# Minibinder mutations against a Gcp-like domain-containing protein

The target was a Gcp-like domain-containing protein from Candidatus Gottesmanbacteria.

Target sequence: MNCKLYFDSSDSFNIIVRLYKQDKLLVEKTKLQKFTSQALLPLINQVCQTAKIKITHISAVEFNTGPGSYTGLKVGAAIANTLGWFLKIPVNGKINIPIEPVYQ

Starting binder: MSKEDFEQALNFLEFLYEAYSDDDDDAIKKLIKMIDKNAENGSSSPLFKAIKMVIDKDSRKEVLKQIIDLIKLLL

A model of the two together, with the target as the first chain:
């Protein structure tokens, strides 16, 4: 059904990942650590696992495009855009259009 | 995009990851040029455009690793 993945990796020390179903928050996980960019995909996997939802069943992706952390935003955009193209789903409301983050 | 297009992109990304790991600047330049060309031409262009946006100048091995892992997870 309607299953939306949201994440925010714009901050250098804090990652937020949320999974919504029917516009209701199912799972939220945050991670506070150095080098948060390395933790984004693992945290997304943990959120999907906790919600018992396969990542391939996500129907939309939204993510914070910045401004913020250069590396965090780069990883976030890469993951979001890859999901959008592979699953044929909107990313920040756009389909098949790469979303470029704002770094500063 | 087809699964075959993603598998081709995965092959390029794995070669690029290895080139970064070996500090092989010449291989890195050649692989980035191949990604640029694929981003301009062909049916896999949107994926290569996204890859280019992430690794086109100050790419880090960690970014490539997560993209590689994501594509493997999706395939």
């Amino acid at each position: 059904m309607n299953c939306k993945l949201y994440f925010d990796s714009s901050d250098s020390f804090n990652i937020i990942v949320r999974l919504y179903k029917q516009d209701k928050l199912l799972v939220e996980k945050t991670k506070l650590q150095k080098f948060t960019s390395q933790a984004l995909l693992p945290l997304i996997n943990q959120v999907c696992q906790t919600a018992k939802i396969k990542i391939t069943h996500i129907s939309a992706v939204e993510f914070n495009t910045g401004p913020g952390s250069y590396t965090g935003l780069k990883v976030g955009a890469a993951i979001a855009n890859t999901l959008g193209w592979f699953l044929k789903i909107p990313v920040n409301g756009k389909i098949n259009i790469p979303i470029e983050p704002v770094y500063q | 995009m087809s699964k075959e297009d993603f598998e081709q992109a995965l092959n390029f990304l794995e070669f690029l990851y290895e080139a970064y790991s070996d500090d092989d600047d010449d291989a890195i330049k050649k692989l980035i040029k191949m990604i640029d060309k694929n981003a301009e031409n062909g049916s896999s262009s949107p994926l290569f455009k996204a890859i280019k946006m992430v690794i086109d100048k100050d790419s880090r091995k960690e970014v490539l690793k997560q993209i590689i892992d994501l594509i493997k997870l999706l395939l």

All structures and outcomes here were computed, not measured experimentally.

## Variant 1

Glutamate went in place of both Val54 and Leu74 of the binder. Val54 had met target Ala78 and Lys74; Leu74 had rested against target Leu83 and Phe86. The variant was predicted to underperform the starting design and was dropped. No reliable pose emerged, perhaps because burying carboxylates against nonpolar surface is costly.

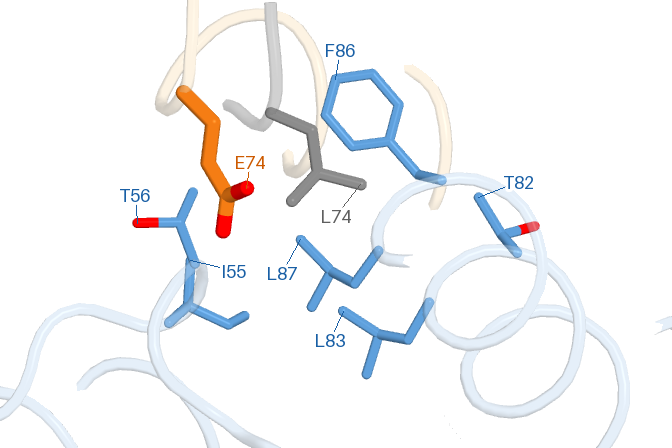
Glutamate in place of Leu74, overlaid on the earlier pose near target Leu83 and Phe86, with the old side chain gray, the new orange and target residues blue. Throughout, dashed lines are the polar contacts of just the one model drawn; the text counts only contacts that most of the models share.

## Variant 2

This put valine in place of Leu47, which touched target Trp85, and leucine in place of Val54, both in helix 3. Predicted affinity stood above the start's, making this the working design. Val47 made no lasting contact, but Leu54 reached target Thr82 and Trp85, so its extra length may have compensated.

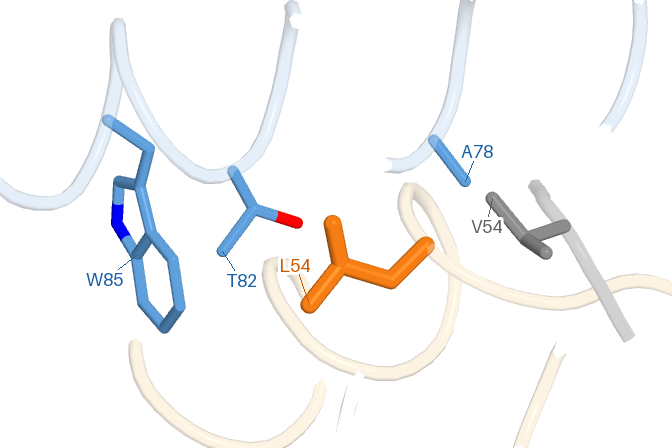
Leucine in place of Val54, with target Ala78, Thr82 and Trp85.

## Variant 3

Two loop mutations put glutamine in place of Met1, which lay against target Trp85, and proline in place of Ser43, which had no regular partner. The binder was predicted to far outperform the working design, and both were kept. Gln1 only grazed target Lys88 and Pro43 stayed clear, so contacts did not explain the gain.

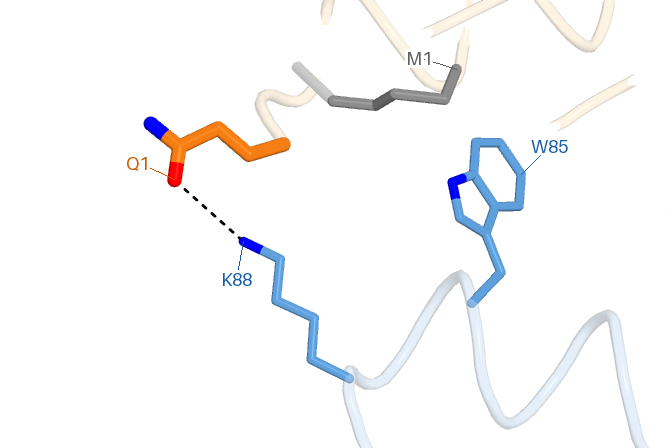
Glutamine in place of Met1, with target Trp85 and Lys88.

## Variant 4

Tyrosine went in place of Met53, which touched target Trp85 and Pro98, and methionine in place of Leu75, against target Phe86. The prediction was poorer binding, and neither was kept. Met75 still met Phe86, but Tyr53 retained only Pro98. A rigid ring may fit there less well than flexible methionine.

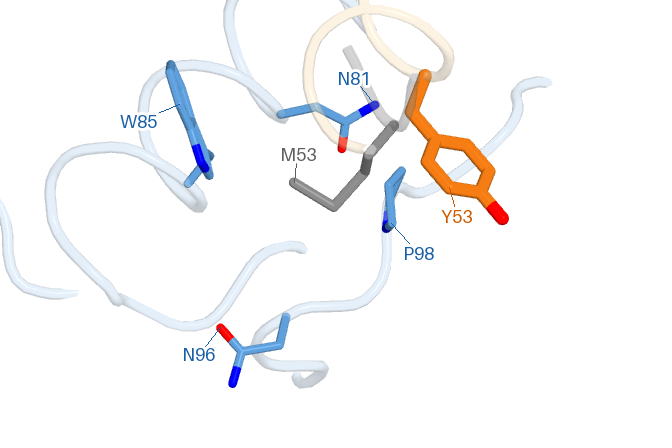
Tyrosine in place of Met53, with target Trp85 and Pro98.

## Variant 5

The sole mutation was leucine in place of Pro46, a helix 3 residue then out of steady contact. Predicted binding went down, and proline stayed. Leucine found no partner either, leaving the loss unexplained by contacts.

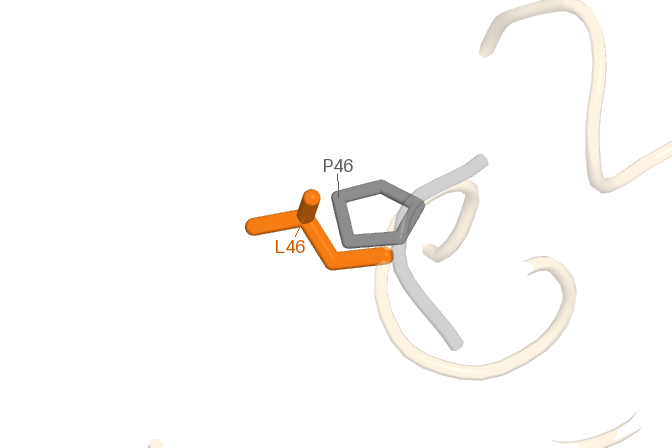
Leucine in place of Pro46, with no target residue near enough to draw.

## Variant 6

Alanine went in place of Phe6, which leaned on target Trp85 and Phe86 from helix 1, and threonine in place of Leu54, which touched target Asn81, Thr82 and Trp85. Together they pushed modelled binding sharply downward and were discarded. The pose shifted, with Ala6 keeping its partners but Thr54 meeting only target Ala78. A short, polar residue plausibly filled leucine's space poorly.

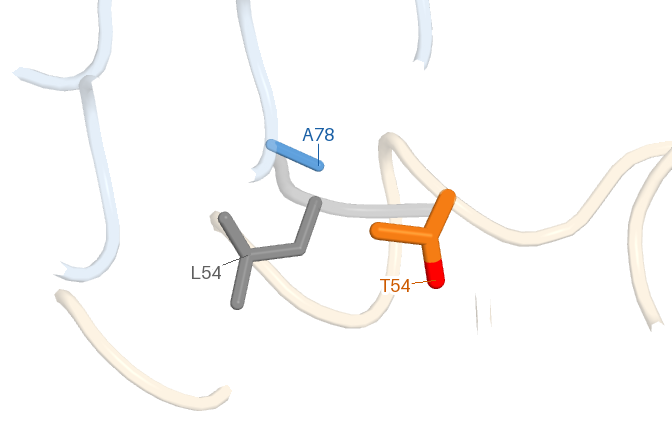
Threonine in place of Leu54, with target Ala78.

## Variant 7

Next came tyrosine in place of Phe6 and isoleucine in place of Asp58, a loop residue brushing target Tyr70 and Lys74. The variant was predicted to fall far short of the working design and was dropped. Tyr6 kept both aromatic partners, while Ile58 had none, and the salt bridge from binder Asp56 to target Lys74 disappeared. Disturbing this acidic loop may have been costly.

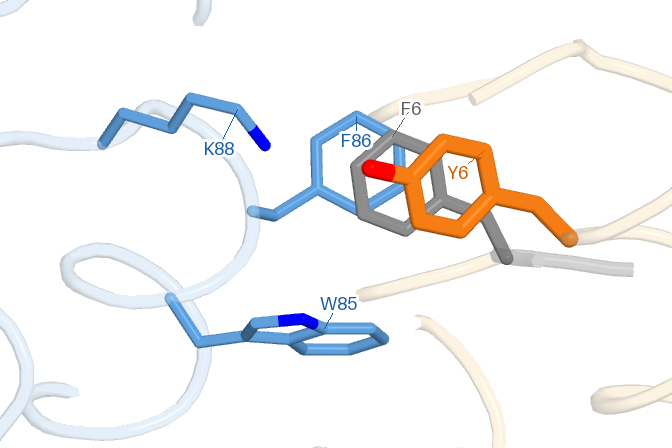
Tyrosine in place of Phe6, with target Trp85, Phe86 and Lys88.

## Variant 8

This put threonine in place of Asp69, isoleucine in place of Leu74 and valine in place of Leu75. Asp69 had skimmed target Leu41, Leu74 had touched target Ile55, Leu83 and Phe86, and Leu75 had shared Phe86. Predicted affinity stood far below the working design's, so none was kept. No dependable pose emerged; three β-branched residues may have unsettled the end of helix 4.

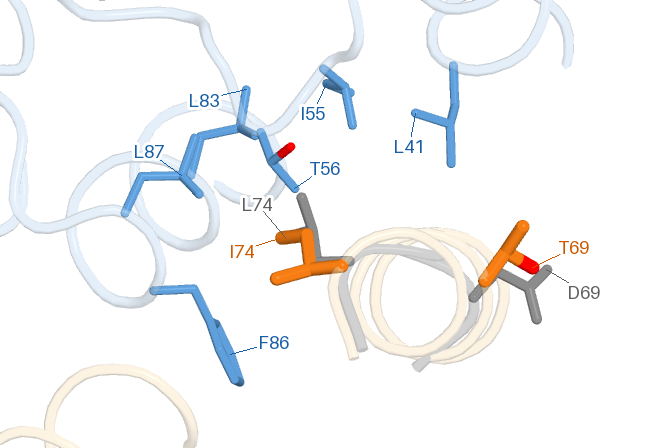
Isoleucine in place of Leu74 and threonine in place of Asp69, with target Leu41, Ile55, Leu83 and Phe86.

## Variant 9

Leucine returned in place of Val47, which lacked a stable contact. The binder was predicted to outperform the working design and replaced it. Leu47 reached target Thr82 and Trp85, and binder Pro43, Ser44 and Pro46 also engaged Trp85 as Ala50 and Met53 left it. Leucine's reach probably helped, suggesting that variant 2 had improved despite its valine.

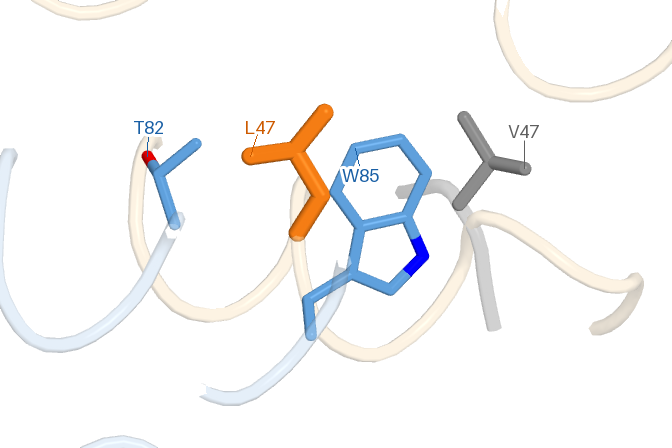
Leucine in place of Val47, with target Thr82 and Trp85.

## Variant 10

This combined leucine in place of Pro46, alanine in place of Gln66 and isoleucine in place of Leu73. Pro46 now touched target Trp85 and Asn96. In helix 4, Gln66 met target Val75 and hydrogen-bonded to target Ser37's backbone, while Leu73 grazed target Leu41, Asn45 and Ile55.

The prediction was improved binding, and all three were carried forward. Leu46 extended to target Ile97 and Pro98, Ala66 met target Ile79, and Ile73 settled against Leu41. Unlike in variant 5, position 46 had surface to cover, though no single mutation could be credited.

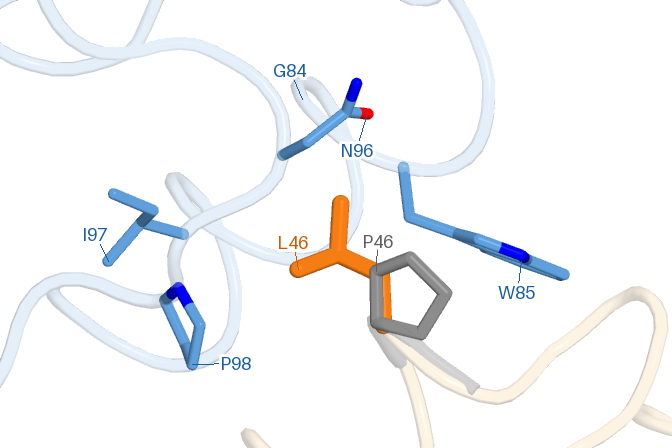
Leucine in place of Pro46, with target Trp85, Asn96, Ile97 and Pro98.

## Variant 11

Alanine went in place of Phe6, still against target Trp85 and Phe86, and serine in place of Ala50, beside target Asn81. Predicted binding was essentially flat, so the working design stayed. Ala6 retained only Phe86, while Ser50 hydrogen-bonded to Asn81 and binder Gln1 to the target backbone. These bonds may have offset the missing ring, or Leu54 may have been the greater loss in variant 6.

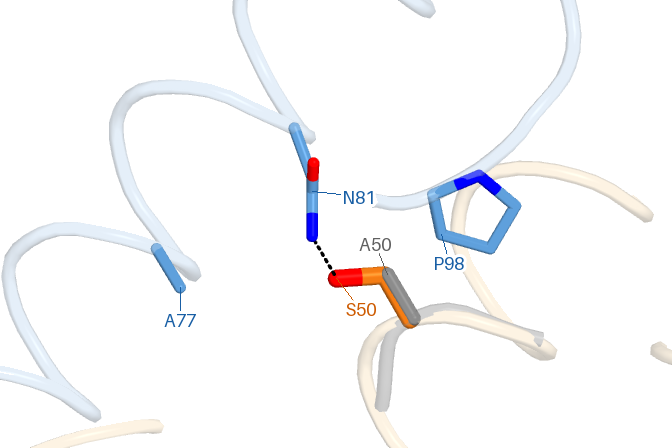
Serine in place of Ala50, with target Ala77, Asn81 and Pro98.

## Variant 12

Tyrosine went in place of Phe48, which had no steady contact, and aspartate in place of Glu62, which hydrogen-bonded to target Ser37. Modelled binding hardly moved, and neither was adopted. Tyr48 stayed clear, and Asp62 traded the bond for contact with target Thr71, suggesting that the bond was dispensable.

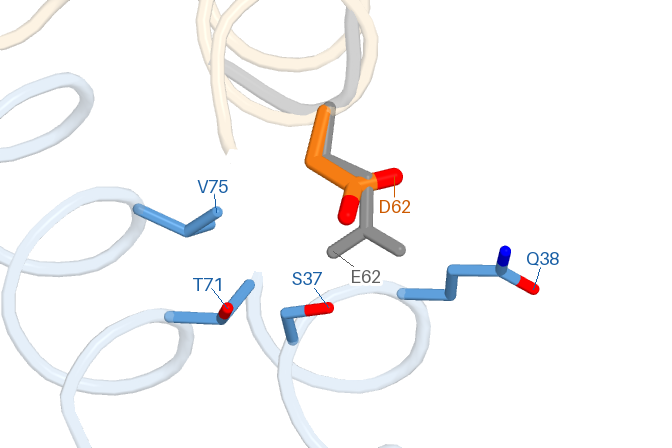
Aspartate in place of Glu62, with target Ser37 and Thr71.

## Variant 13

This put threonine in place of Asp58, by then without a regular partner, and valine in place of Ser59, which brushed target Tyr70 and Lys74. The variant was predicted to underperform the working design badly and was dropped. Thr58 hydrogen-bonded to Lys74, but Val59 made no lasting contact, and binder Ala9, Ser44 and Leu46 left target Trp85. An altered loop may have repositioned the binder.

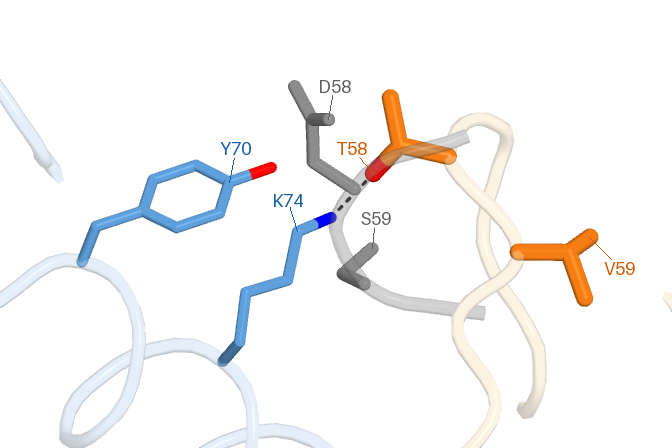
Threonine in place of Asp58 and valine in place of Ser59, with target Tyr70 and Lys74.

## Variant 14

Lysine went in place of Asp36, away from the interface in helix 2, and aspartate in place of Glu62, the partner of target Ser37. Predicted affinity stood about level with the working design, which was retained. Lys36 remained out of contact and Asp62 kept the hydrogen bond, so either acid seemed adequate.

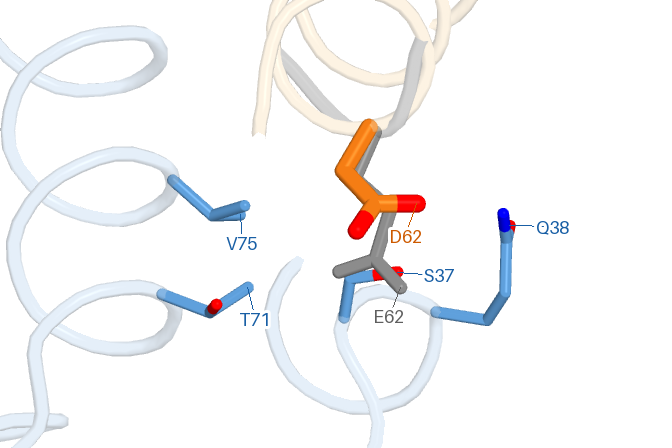
Aspartate in place of Glu62, with target Ser37 and Gln38.

## Variant 15

Valine went in place of both binder Ile55, which had no steady partner, and Ser59, with aspartate again in place of Glu62. The binder was predicted to perform far worse and was discarded. Neither valine engaged, Asp62 touched target Ser37 without bonding, and binder Leu46 lost target Trp85 and Asn96. Since Asp62 had been tolerated twice, suspicion fell on Val59, shared with variant 13 but never tested alone.

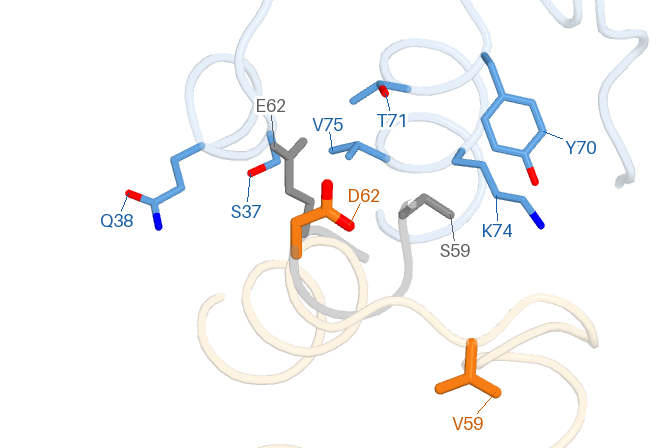
Aspartate in place of Glu62 and valine in place of Ser59, with target Ser37, Tyr70 and Lys74.

## Variant 16

Glutamine went in place of Leu46, which spanned target Trp85 and Asn96 through Pro98, and histidine in place of Met53, which lay along target Pro98, Ile99 and Glu100. The prediction was much poorer binding, and neither was kept. Gln46 disengaged and His53 retained only Pro98, as tyrosine had. The more polar pair probably gave up useful hydrophobic packing.

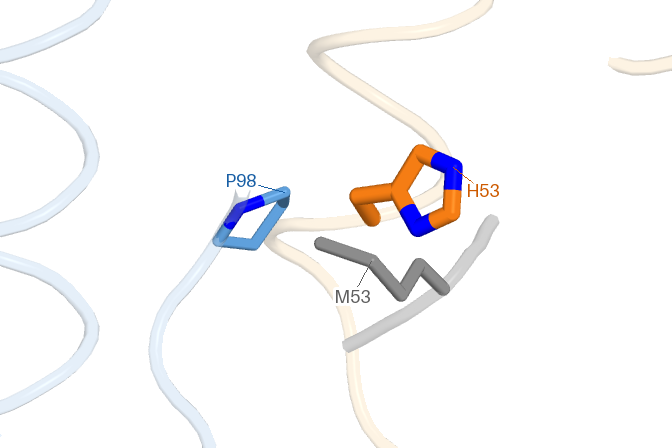
Histidine in place of Met53, with target Pro98.

## What the target wants

Variant 10 was the best design, predicted to bind far better than the start, with a confidently modelled interface.

Final binder: QSKEDFEQALNFLEFLYEAYSDDDDDAIKKLIKMIDKNAENGPSSLLFKAIKMLIDKDSRKEVLKAIIDLIKILL

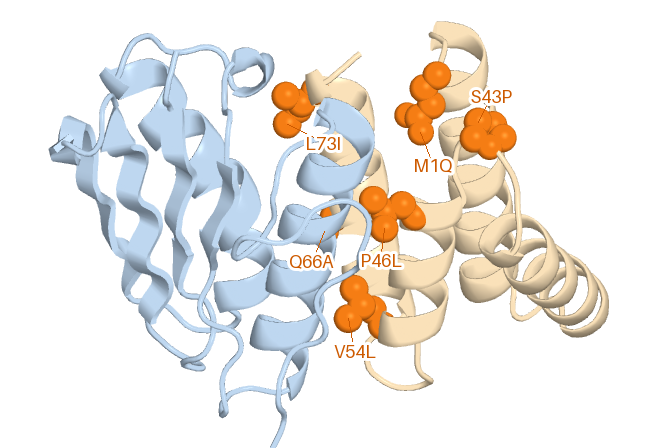
The final complex, with the target pale blue, the binder pale orange and side chains differing from the start as orange spheres.

The predictions favored a largely hydrophobic face around target Trp85, using binder Leu47 and, once within reach, Leu46. Binder Phe6 also lay there but appeared replaceable in one combination. Flexible Met53 suited the target's Pro98 stretch, and Leu54 covered target Ala77, Ala78 and Pro101. From helix 4 and its end, Ala66, Leu70, Ile73, Leu74 and Leu75 supplied nonpolar contact with target Leu41, Ile79, Leu83 and Phe86.

At the polar edge, the favored design paired binder Asp56 with target Tyr70 and Lys74, retained Asp58 and Ser59, and tolerated either acid at 62. The predictions argued against polar or charged residues at binder positions 46, 54 and 74, rings at 53, and β-branched residues at 58, 59, 74 and 75, although these warnings all came from combined mutations.